Student: The target is a protein from Bacteroidota annotated as "putative MetA-pathway of phenol degradation", possibly just one domain of it.

Target sequence: MLRYALNRTVELRILIDAEKQENSRGLKPIAFSFKQKIIDKNKIVPAITLVGYASMGSLSSKDFRTNNVNTEWKLAFENTLSNMITLGYNIGTSENFKNFNLSVSNGYALSGKLSAFVEYFSTINKKEHNIDIGVLYLLNPNLQLDLAVGSPVFTHSNDFFGTLGVSYKFKKNKYIGGIPKSLKQSRNFN

Starting minibinder: EEDVFHPDRFKLPQKEDNDYVIRLQIHFRSKKKSKSKKKKKDEAEDQDDDDDDEFVIRFRFQIRLV

In silico complex, binder last:
Amino acid sequence: MLRYALNRTVELRILIDAEKQENSRGLKPIAFSFKQKIIDKNKIVPAITLVGYASMGSLSSKDFRTNNVNTEWKLAFENTLSNMITLGYNIGTSENFKNFNLSVSNGYALSGKLSAFVEYFSTINKKEHNIDIGVLYLLNPNLQLDLAVGSPVFTHSNDFFGTLGVSYKFKKNKYIGGIPKSLKQSRNFN
Amino acid sequence: EEDVFHPDRFKLPQKEDNDYVIRLQIHFRSKKKSKSKKKKKDEAEDQDDDDDDEFVIRFRFQIRLV
Repeated sequence: MLRYALNRTVELRILIDAEKQENSRGLKPIAFSFKQKIIDKNKIVPAITLVGYASMGSLSSKDFRTNNVNTEWKLAFENTLSNMITLGYNIGTSENFKNFNLSVSNGYALSGKLSAFVEYFSTINKKEHNIDIGVLYLLNPNLQLDLAVGSPVFTHSNDFFGTLGVSYKFKKNKYIGGIPKSLKQSRNFN
Repeated sequence: EEDVFHPDRFKLPQKEDNDYVIRLQIHFRSKKKSKSKKKKKDEAEDQDDDDDDEFVIRFRFQIRLV
């Protein structure tokens, strides 16, 4: 078993959605998620990450309530193709293994603060195929703005979709034992 | 359908400093469907056929512990 292939870095997430559609509005089932790094990338071997989600149907407003827990699973792969270009590809399943999902994307680091991407994603068993493009901007090291737009492809539809997002990072600890955290971390190469 | 806005679709600019991230996100989608809902068409009167464009807006709040 490859010891160095397992990384103890785990990210936990909570997702809360409020949605409005033609005949429904309110809070969707609250979701809990984890993300576990399996392999750090190197020159040839992609980084590999496992992602899991559980969506609690009872934790929702009445328009969206169910008695089910819905799960999703994803393996995410990432290669660095150059100092400017990354390749990401994911395979997964959703709705308790009823749907099978695939995505492929290229990311472009246009400057120290600006990035762009193009992405294809699909739910293979439903024959749904989509392309989207987006940009990400770091206003500062702790604040990101992003935007994406996309549409189904291989169809005669005029559908379209998009997102706008803001992310802010908060620090948990500034010091460790009286030593500035930035200095201590720069001395840890592991 | 809702996986279109799945939060792990692309990498966020986040570091592994053991901090937490709050993310706010607005998703929108316009979807043209075949209107097999004739009954709704009844009272719509004249809005031309239309298409029954369904418009969905979702606001997402996410907390990530890194």

Tutor: Every structure and binding outcome here is computed, and none is measured.

Student: The first step gives the binder methionine in place of Gln25, and isoleucine in place of both Phe28 and Phe55. What happens?

Tutor: Together they are predicted to be neutral, so the starting design remains the current lead. The pose shifts, and position 28 loses its ring's packing against the target's Phe160 and Phe161 but keeps its backbone hydrogen bonding with Gly162. Met25 settles against the target's Thr163, while position 55 stays peripheral.

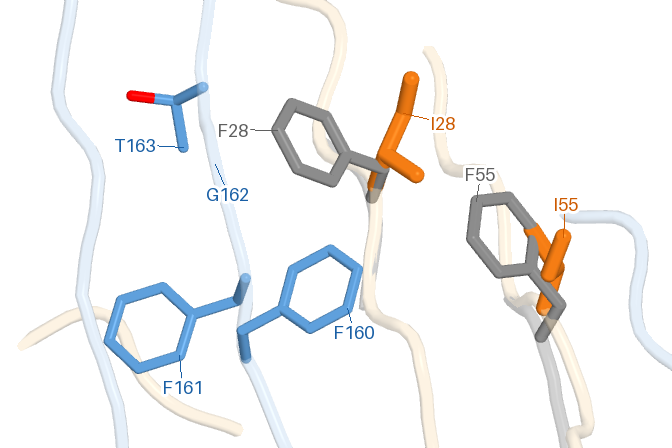
Isoleucine in place of Phe28 and Phe55, with the target's Phe160 to Thr163; in close-ups, old side chains are gray, new ones orange and target residues blue. The close-ups each come from a single predicted structure, whose polar contacts are dashed; the discussion ignores those that don't recur across predictions.

Student: What about tyrosine in place of Arg9, asparagine in place of Asp19 and threonine in place of Ser30?

Tutor: Predicted affinity is about the same, and the lead stays. Uncharged Tyr9 gives up the salt bridge to the target's Glu119, and Asn19 touches less of the target. Thr30 adds a hydrogen bond to the target's Phe160 backbone, which may compensate.

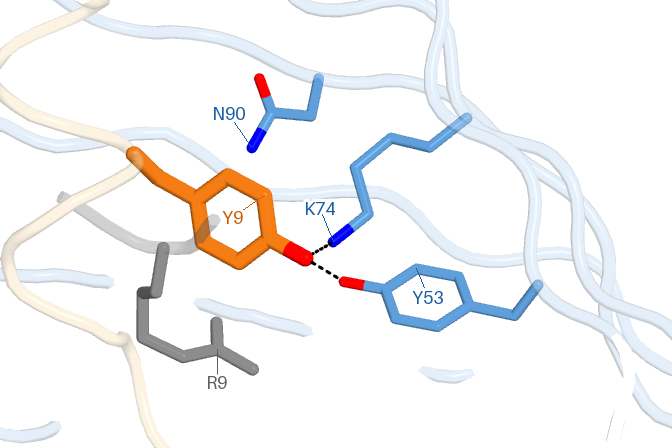
Tyrosine in place of Arg9, with the old binder overlaid on the new pose and the target's Tyr53, Lys74 and Asn90.

Student: And valine in place of Phe28, leucine in place of Phe61 and serine in place of Arg64?

Tutor: The modelled interface improves, and this becomes the current lead. Arg64 forms a salt bridge with the target's Glu11 but sits near its positive Arg13; serine hydrogen-bonds to Glu11 without that repulsion. Leu61 adds packing on the target's Ile16, and Val28 keeps its backbone pairing. Any of them could contribute.

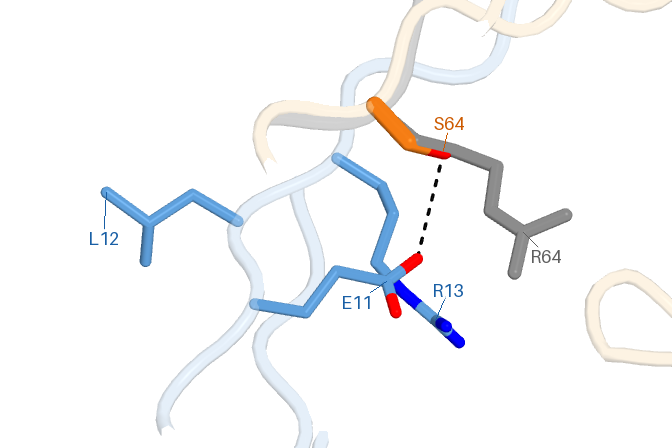
Serine in place of Arg64, with the target's Glu11, Leu12 and Arg13.

Student: Suppose we put aspartate in place of Leu12, glutamate in place of Leu24 and arginine in place of Lys31?

Tutor: That is predicted to diminish binding sharply, with no reliable pose to inspect, so we keep the lead. There, Leu12 rests on the target's Gln144 and Leu24 pairs with its Val166. Putting charges at these hydrophobic positions may be costly, but that is an inference.

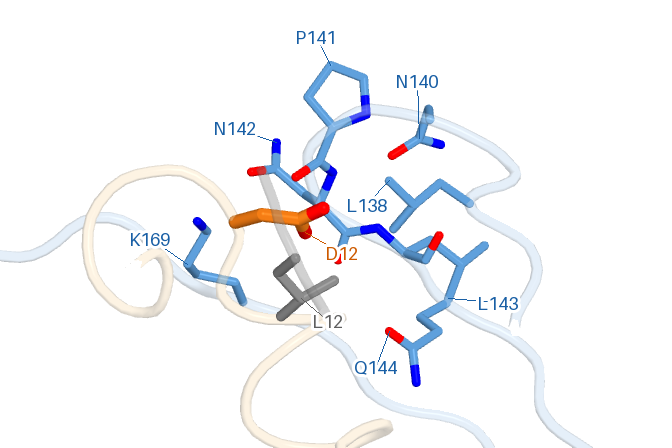
Aspartate in place of Leu12, overlaid on the earlier pose, with target residues including Leu138, Gln144 and Lys169.

Student: How do proline in place of Val4, glutamate in place of Asp8 and isoleucine in place of Leu65 fare?

Tutor: They are predicted to be neutral and are not kept. The longer Glu8 retains salt bridges to the target's Arg13 and Lys35, trading one with Lys74 for a hydrogen bond to Tyr53. Ile65 preserves backbone pairing, and position 4 remains marginal.

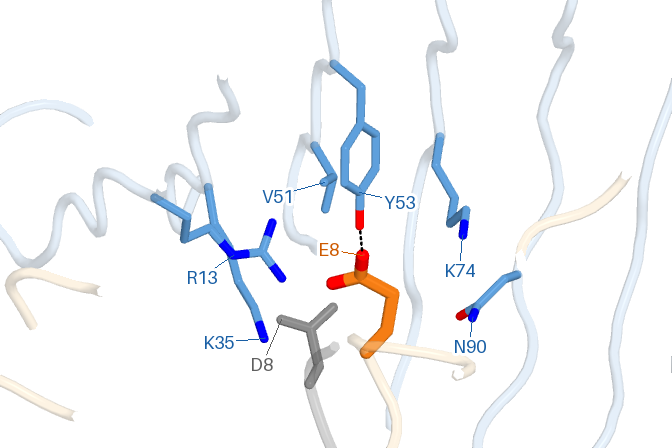
Glutamate in place of Asp8, with target residues including Arg13, Lys35, Tyr53 and Lys74.

Student: Next, arginine in place of Lys11, threonine in place of Leu12 and lysine in place of Arg23?

Tutor: Predicted affinity hardly moves, leaving the lead unchanged. In a shifted pose, positions 11 and 12 leave the target's Gln144, and Arg11's backbone bonds to its Lys35. Lys23 loses arginine's links to the target's Asp146 and Ser167. The contacts don't explain why this costs so little.

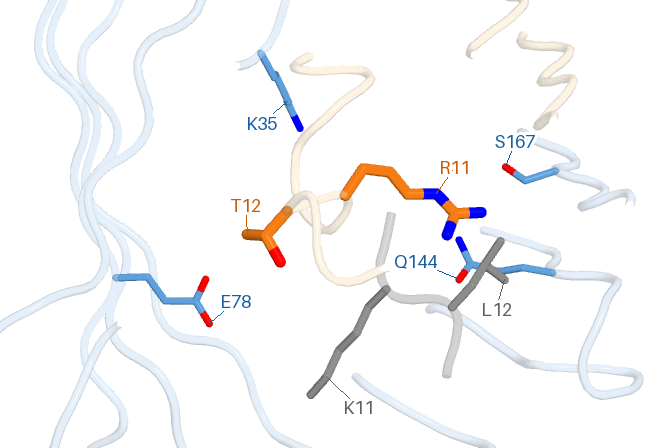
Arginine in place of Lys11 and threonine in place of Leu12, with the old binder overlaid on the new pose and the target's Lys35, Glu78, Gln144 and Ser167.

Student: What comes of aspartate in place of Arg9, valine in place of Tyr20 and arginine in place of Ser30?

Tutor: Predicted affinity is higher, and all three enter the current lead. The pose shifts as position 9 reverses charge, exchanging the target's Glu119 and Asp132 for its Lys35. Val20, a shape well suited to strands, adds packing on the target's Phe170, while Arg30 keeps serine's contacts. The credit can't be divided.

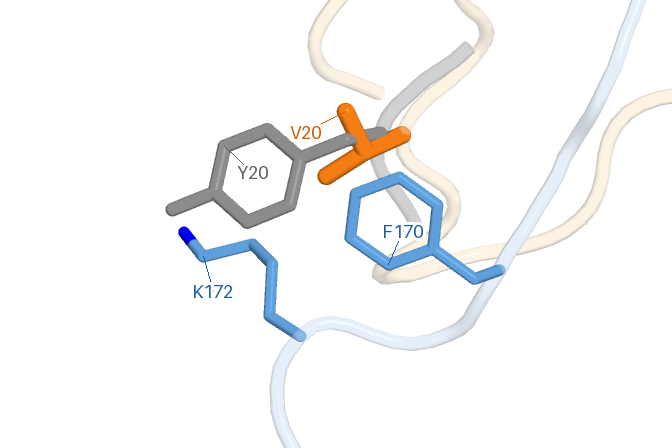
Valine in place of Tyr20, with the target's Phe170 and Lys172.

Student: And glutamine in place of His6, isoleucine in place of Phe10 and proline in place of Asp17?

Tutor: The set is predicted to be neutral, so the lead holds. Ile10 leaves the target's Thr86, Ser105 and Gly107 for alternative hydrophobic packing on Phe117 and Phe189. Pro17 retains the backbone hydrogen bond to the target's Lys171, and His6 has little contact to lose.

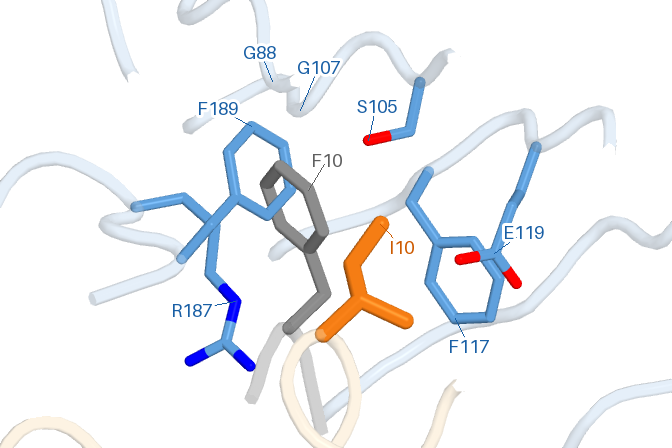
Isoleucine in place of Phe10, with target residues including Ser105, Gly107, Phe117 and Phe189.

Student: What about glycine in place of Ile26, tryptophan in place of Arg58 and glutamate in place of Phe59?

Tutor: The modelled interface deteriorates, and we drop them. Positions 26 and 59 still pair with the target's Leu164 and Ala18, but flexible glycine and charged glutamate may support those strands less well. Trp58 lies on the target's Asp17 and Glu19 with no positive charge to complement them.

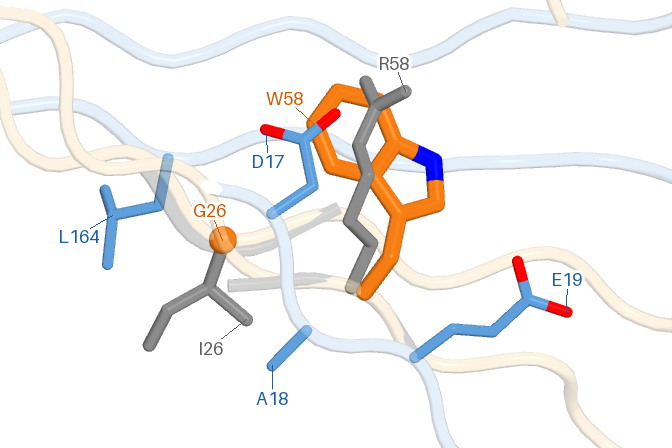
Tryptophan in place of Arg58 and glycine in place of Ile26, with the target's Asp17, Ala18, Glu19 and Leu164.

Student: How about isoleucine in place of Val21, valine in place of Ile22 and tyrosine in place of Arg29?

Tutor: These are computed to be unfavorable, so the lead stands. They keep their respective contacts with the target's Lys169, Phe170 and Phe161. The binder's Glu1 and Glu2 lose salt bridges elsewhere, but nothing local explains the decline.

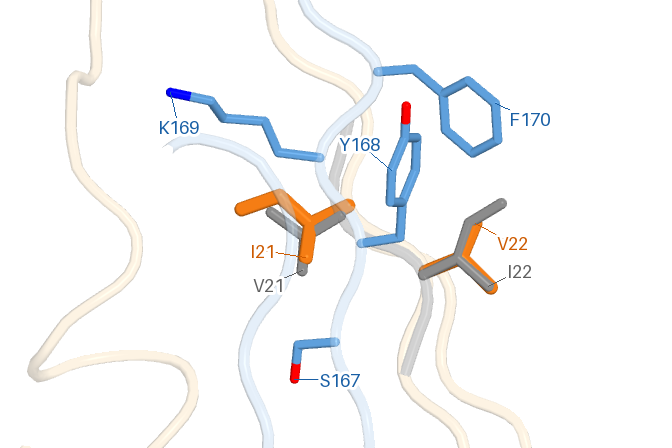
Valine in place of Ile22 and isoleucine in place of Val21, with the target's Ser167 to Phe170.

Student: Now serine in place of Pro13, tyrosine in place of Asp17 and leucine in place of Ile22?

Tutor: Predicted affinity is lower, and none is adopted. Ser13 loses proline's packing on the target's Gln144 and Ser167, and Tyr17 loses the bond to its Lys171. Leu22 keeps isoleucine's contacts, so a loosened loop is a plausible cause.

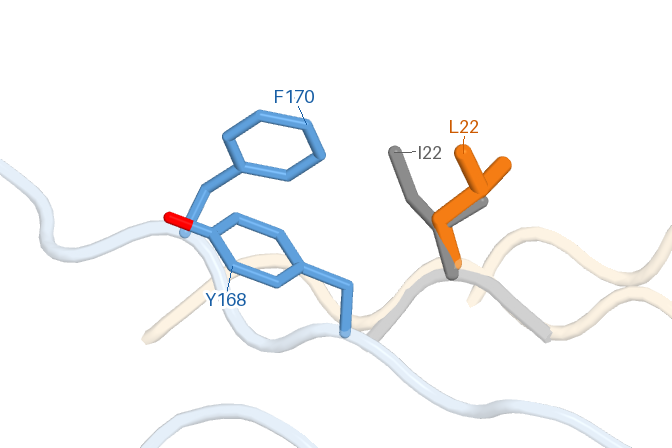
Leucine in place of Ile22, with the target's Tyr168 and Phe170.

Student: And proline in place of Phe5, with leucine in place of both Val21 and Ile26?

Tutor: This is predicted to boost binding and becomes the current lead. Pro5 lies against the target's Phe121, whereas Phe5 has no stable partner in the previous lead. The longer Leu21 reaches the target's Ser167 as well as Lys169, and Leu26 preserves pairing with its Leu164. The added packing may explain the gain.

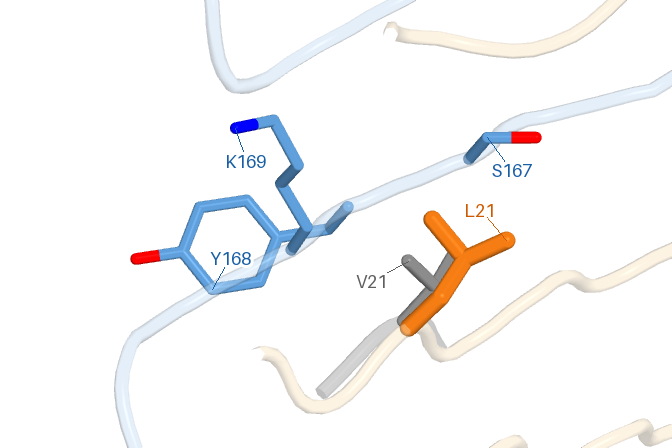
Leucine in place of Val21, with the target's Ser167, Tyr168 and Lys169.

Student: What follows from phenylalanine in place of both Asp17 and Glu54, and asparagine in place of Leu21?

Tutor: They are predicted to be deleterious and are discarded. The pose shifts: Phe17 bonds to the target's Lys35 instead of Lys171, and Asn21 pairs with its Tyr168, formerly the partner of the binder's Ile22. That suggests the strand slips out of register. Phe54 removes a repulsion with the target's Glu22, but also a hydrogen bond.

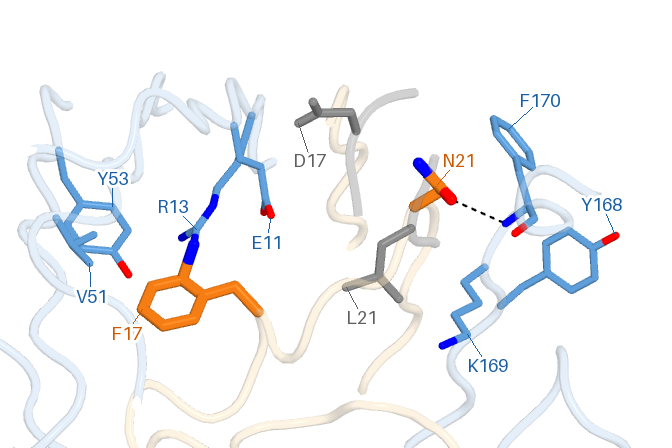
Phenylalanine in place of Asp17 and asparagine in place of Leu21, with the old binder overlaid on the new pose and target residues including Arg13, Tyr168 and Phe170.

Student: Suppose we try aspartate in place of Leu26, threonine in place of Glu54 and glutamine in place of Arg58?

Tutor: Predicted affinity is far lower and the pose is too uncertain to read, so the lead stays. Aspartate suits strands poorly and may disrupt pairing with the target's Leu164. Gln58 also removes a positive charge beside the target's Asp17, so the cause is unresolved.

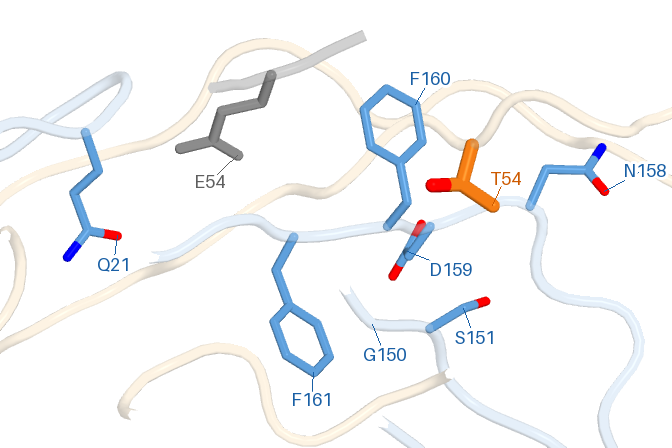
Threonine in place of Glu54, overlaid on the earlier pose, with target residues including Gln21, Asp159 and Phe160.

Student: What about glycine in place of Asp17, lysine in place of Arg30 and valine in place of Phe59?

Tutor: The modelled interface deteriorates greatly, and they are set aside. Gly17 loses the bond to the target's Lys171, perhaps through added flexibility. Lys30 and Val59 keep their backbone pairing, and Lys30 even adds a bond to the target's Asn158, so the size of the drop is hard to explain.

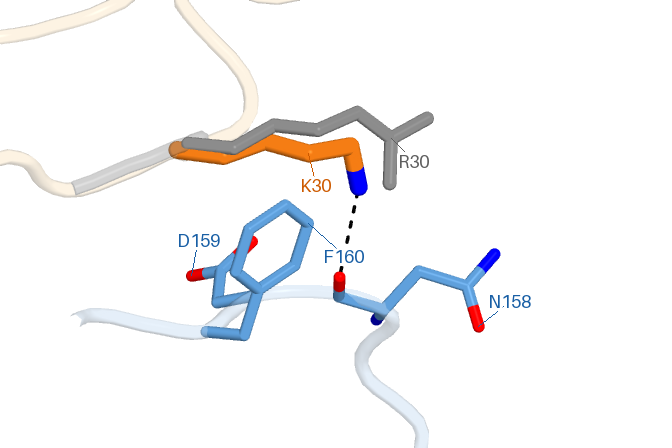
Lysine in place of Arg30, with the target's Asn158, Asp159 and Phe160.

Student: And phenylalanine in place of His27, leucine in place of Phe59 and alanine in place of Leu65?

Tutor: These are predicted to be neutral, and the lead is retained. Phe27 still touches the target's Phe161, though it loses histidine's hydrogen bonds to Gly162 and Thr163. Leu59 and Ala65 maintain backbone pairing, so position 59 apparently can do without a ring.

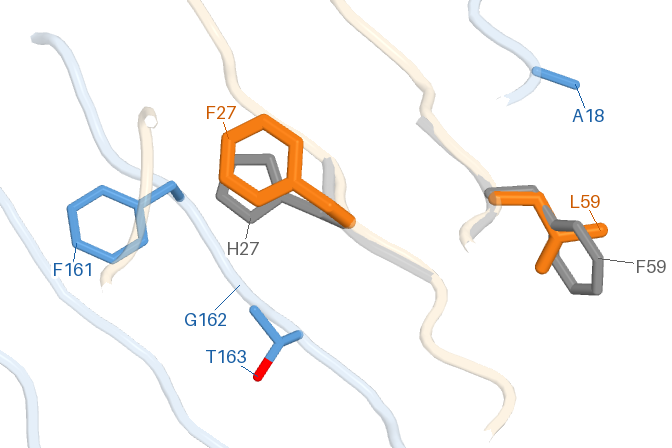
Phenylalanine in place of His27 and leucine in place of Phe59, with the target's Ala18 and Phe161 to Thr163.

Student: How do histidine in place of Phe10, methionine in place of Glu16 and alanine in place of Leu65 fare?

Tutor: They are computed to be strongly unfavorable and are not kept. The more polar His10 abandons the target's patch around Thr86, Ser105 and Gly107 for Glu119. Met16 loses the salt bridge to the target's Lys171. Since Ala65 is tolerated in the previous step, the loop replacements are the likelier cause.

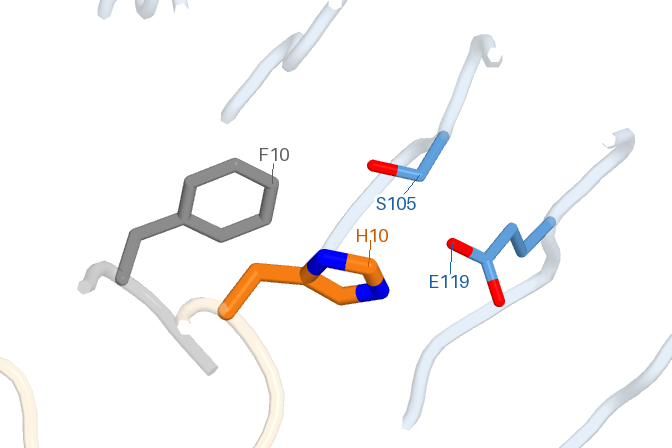
Histidine in place of Phe10, with the old binder overlaid on the new pose and the target's Ser105 and Glu119.

Student: Which design is best overall?

Tutor: The current lead, carrying Pro5, Asp9, Val20, Leu21, Leu26, Val28, Arg30, Leu61 and Ser64. Its predicted affinity is far higher than the starting design's, and its interface is modelled with confidence.

Its sequence: EEDVPHPDDFKLPQKEDNDVLIRLQLHVRRKKKSKSKKKKKDEAEDQDDDDDDEFVIRFRLQISLV

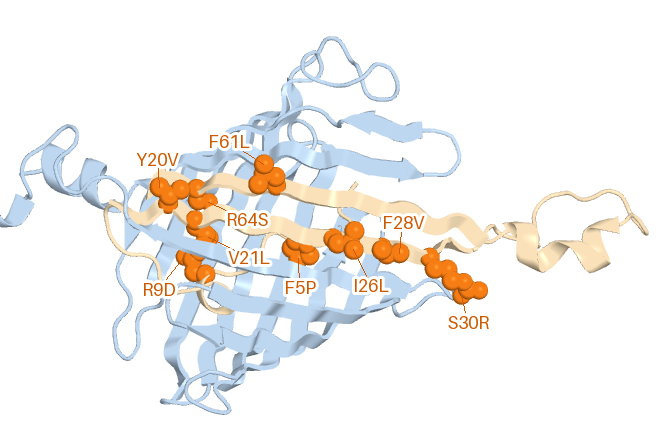
The final complex, with the target pale blue, the binder pale orange and side chains that differ from the start as orange spheres.

Student: So what does this target want from a binder?

Tutor: The predictions favor two strands pairing backbone to backbone with the target: binder positions 18 to 30 along its Phe160 to Lys172, and 57 to 65 along its Leu12 to Lys20. They favor hydrophobic side chains at binder positions 20 to 22, 24, 26, 59 and 61, with no need for a ring at 28. The best design also sets Arg58 and Arg60 beside the target's Asp17, and uncharged Ser64 beside its Glu11 and Arg13.

In the binder's loop, the predictions favor packing from Pro5, Pro13 and a hydrophobic position 10, with Asp9 facing the target's Lys35 and Glu16 facing its Lys171. Position 17 does best when it keeps its backbone bond to that lysine, as aspartate and proline do.

They argue against acidic residues at binder positions 24, 26 and 59, glycine at 17 or 26, and aromatic rings at 17. Because the replacements come in groups, each of these preferences is an inference.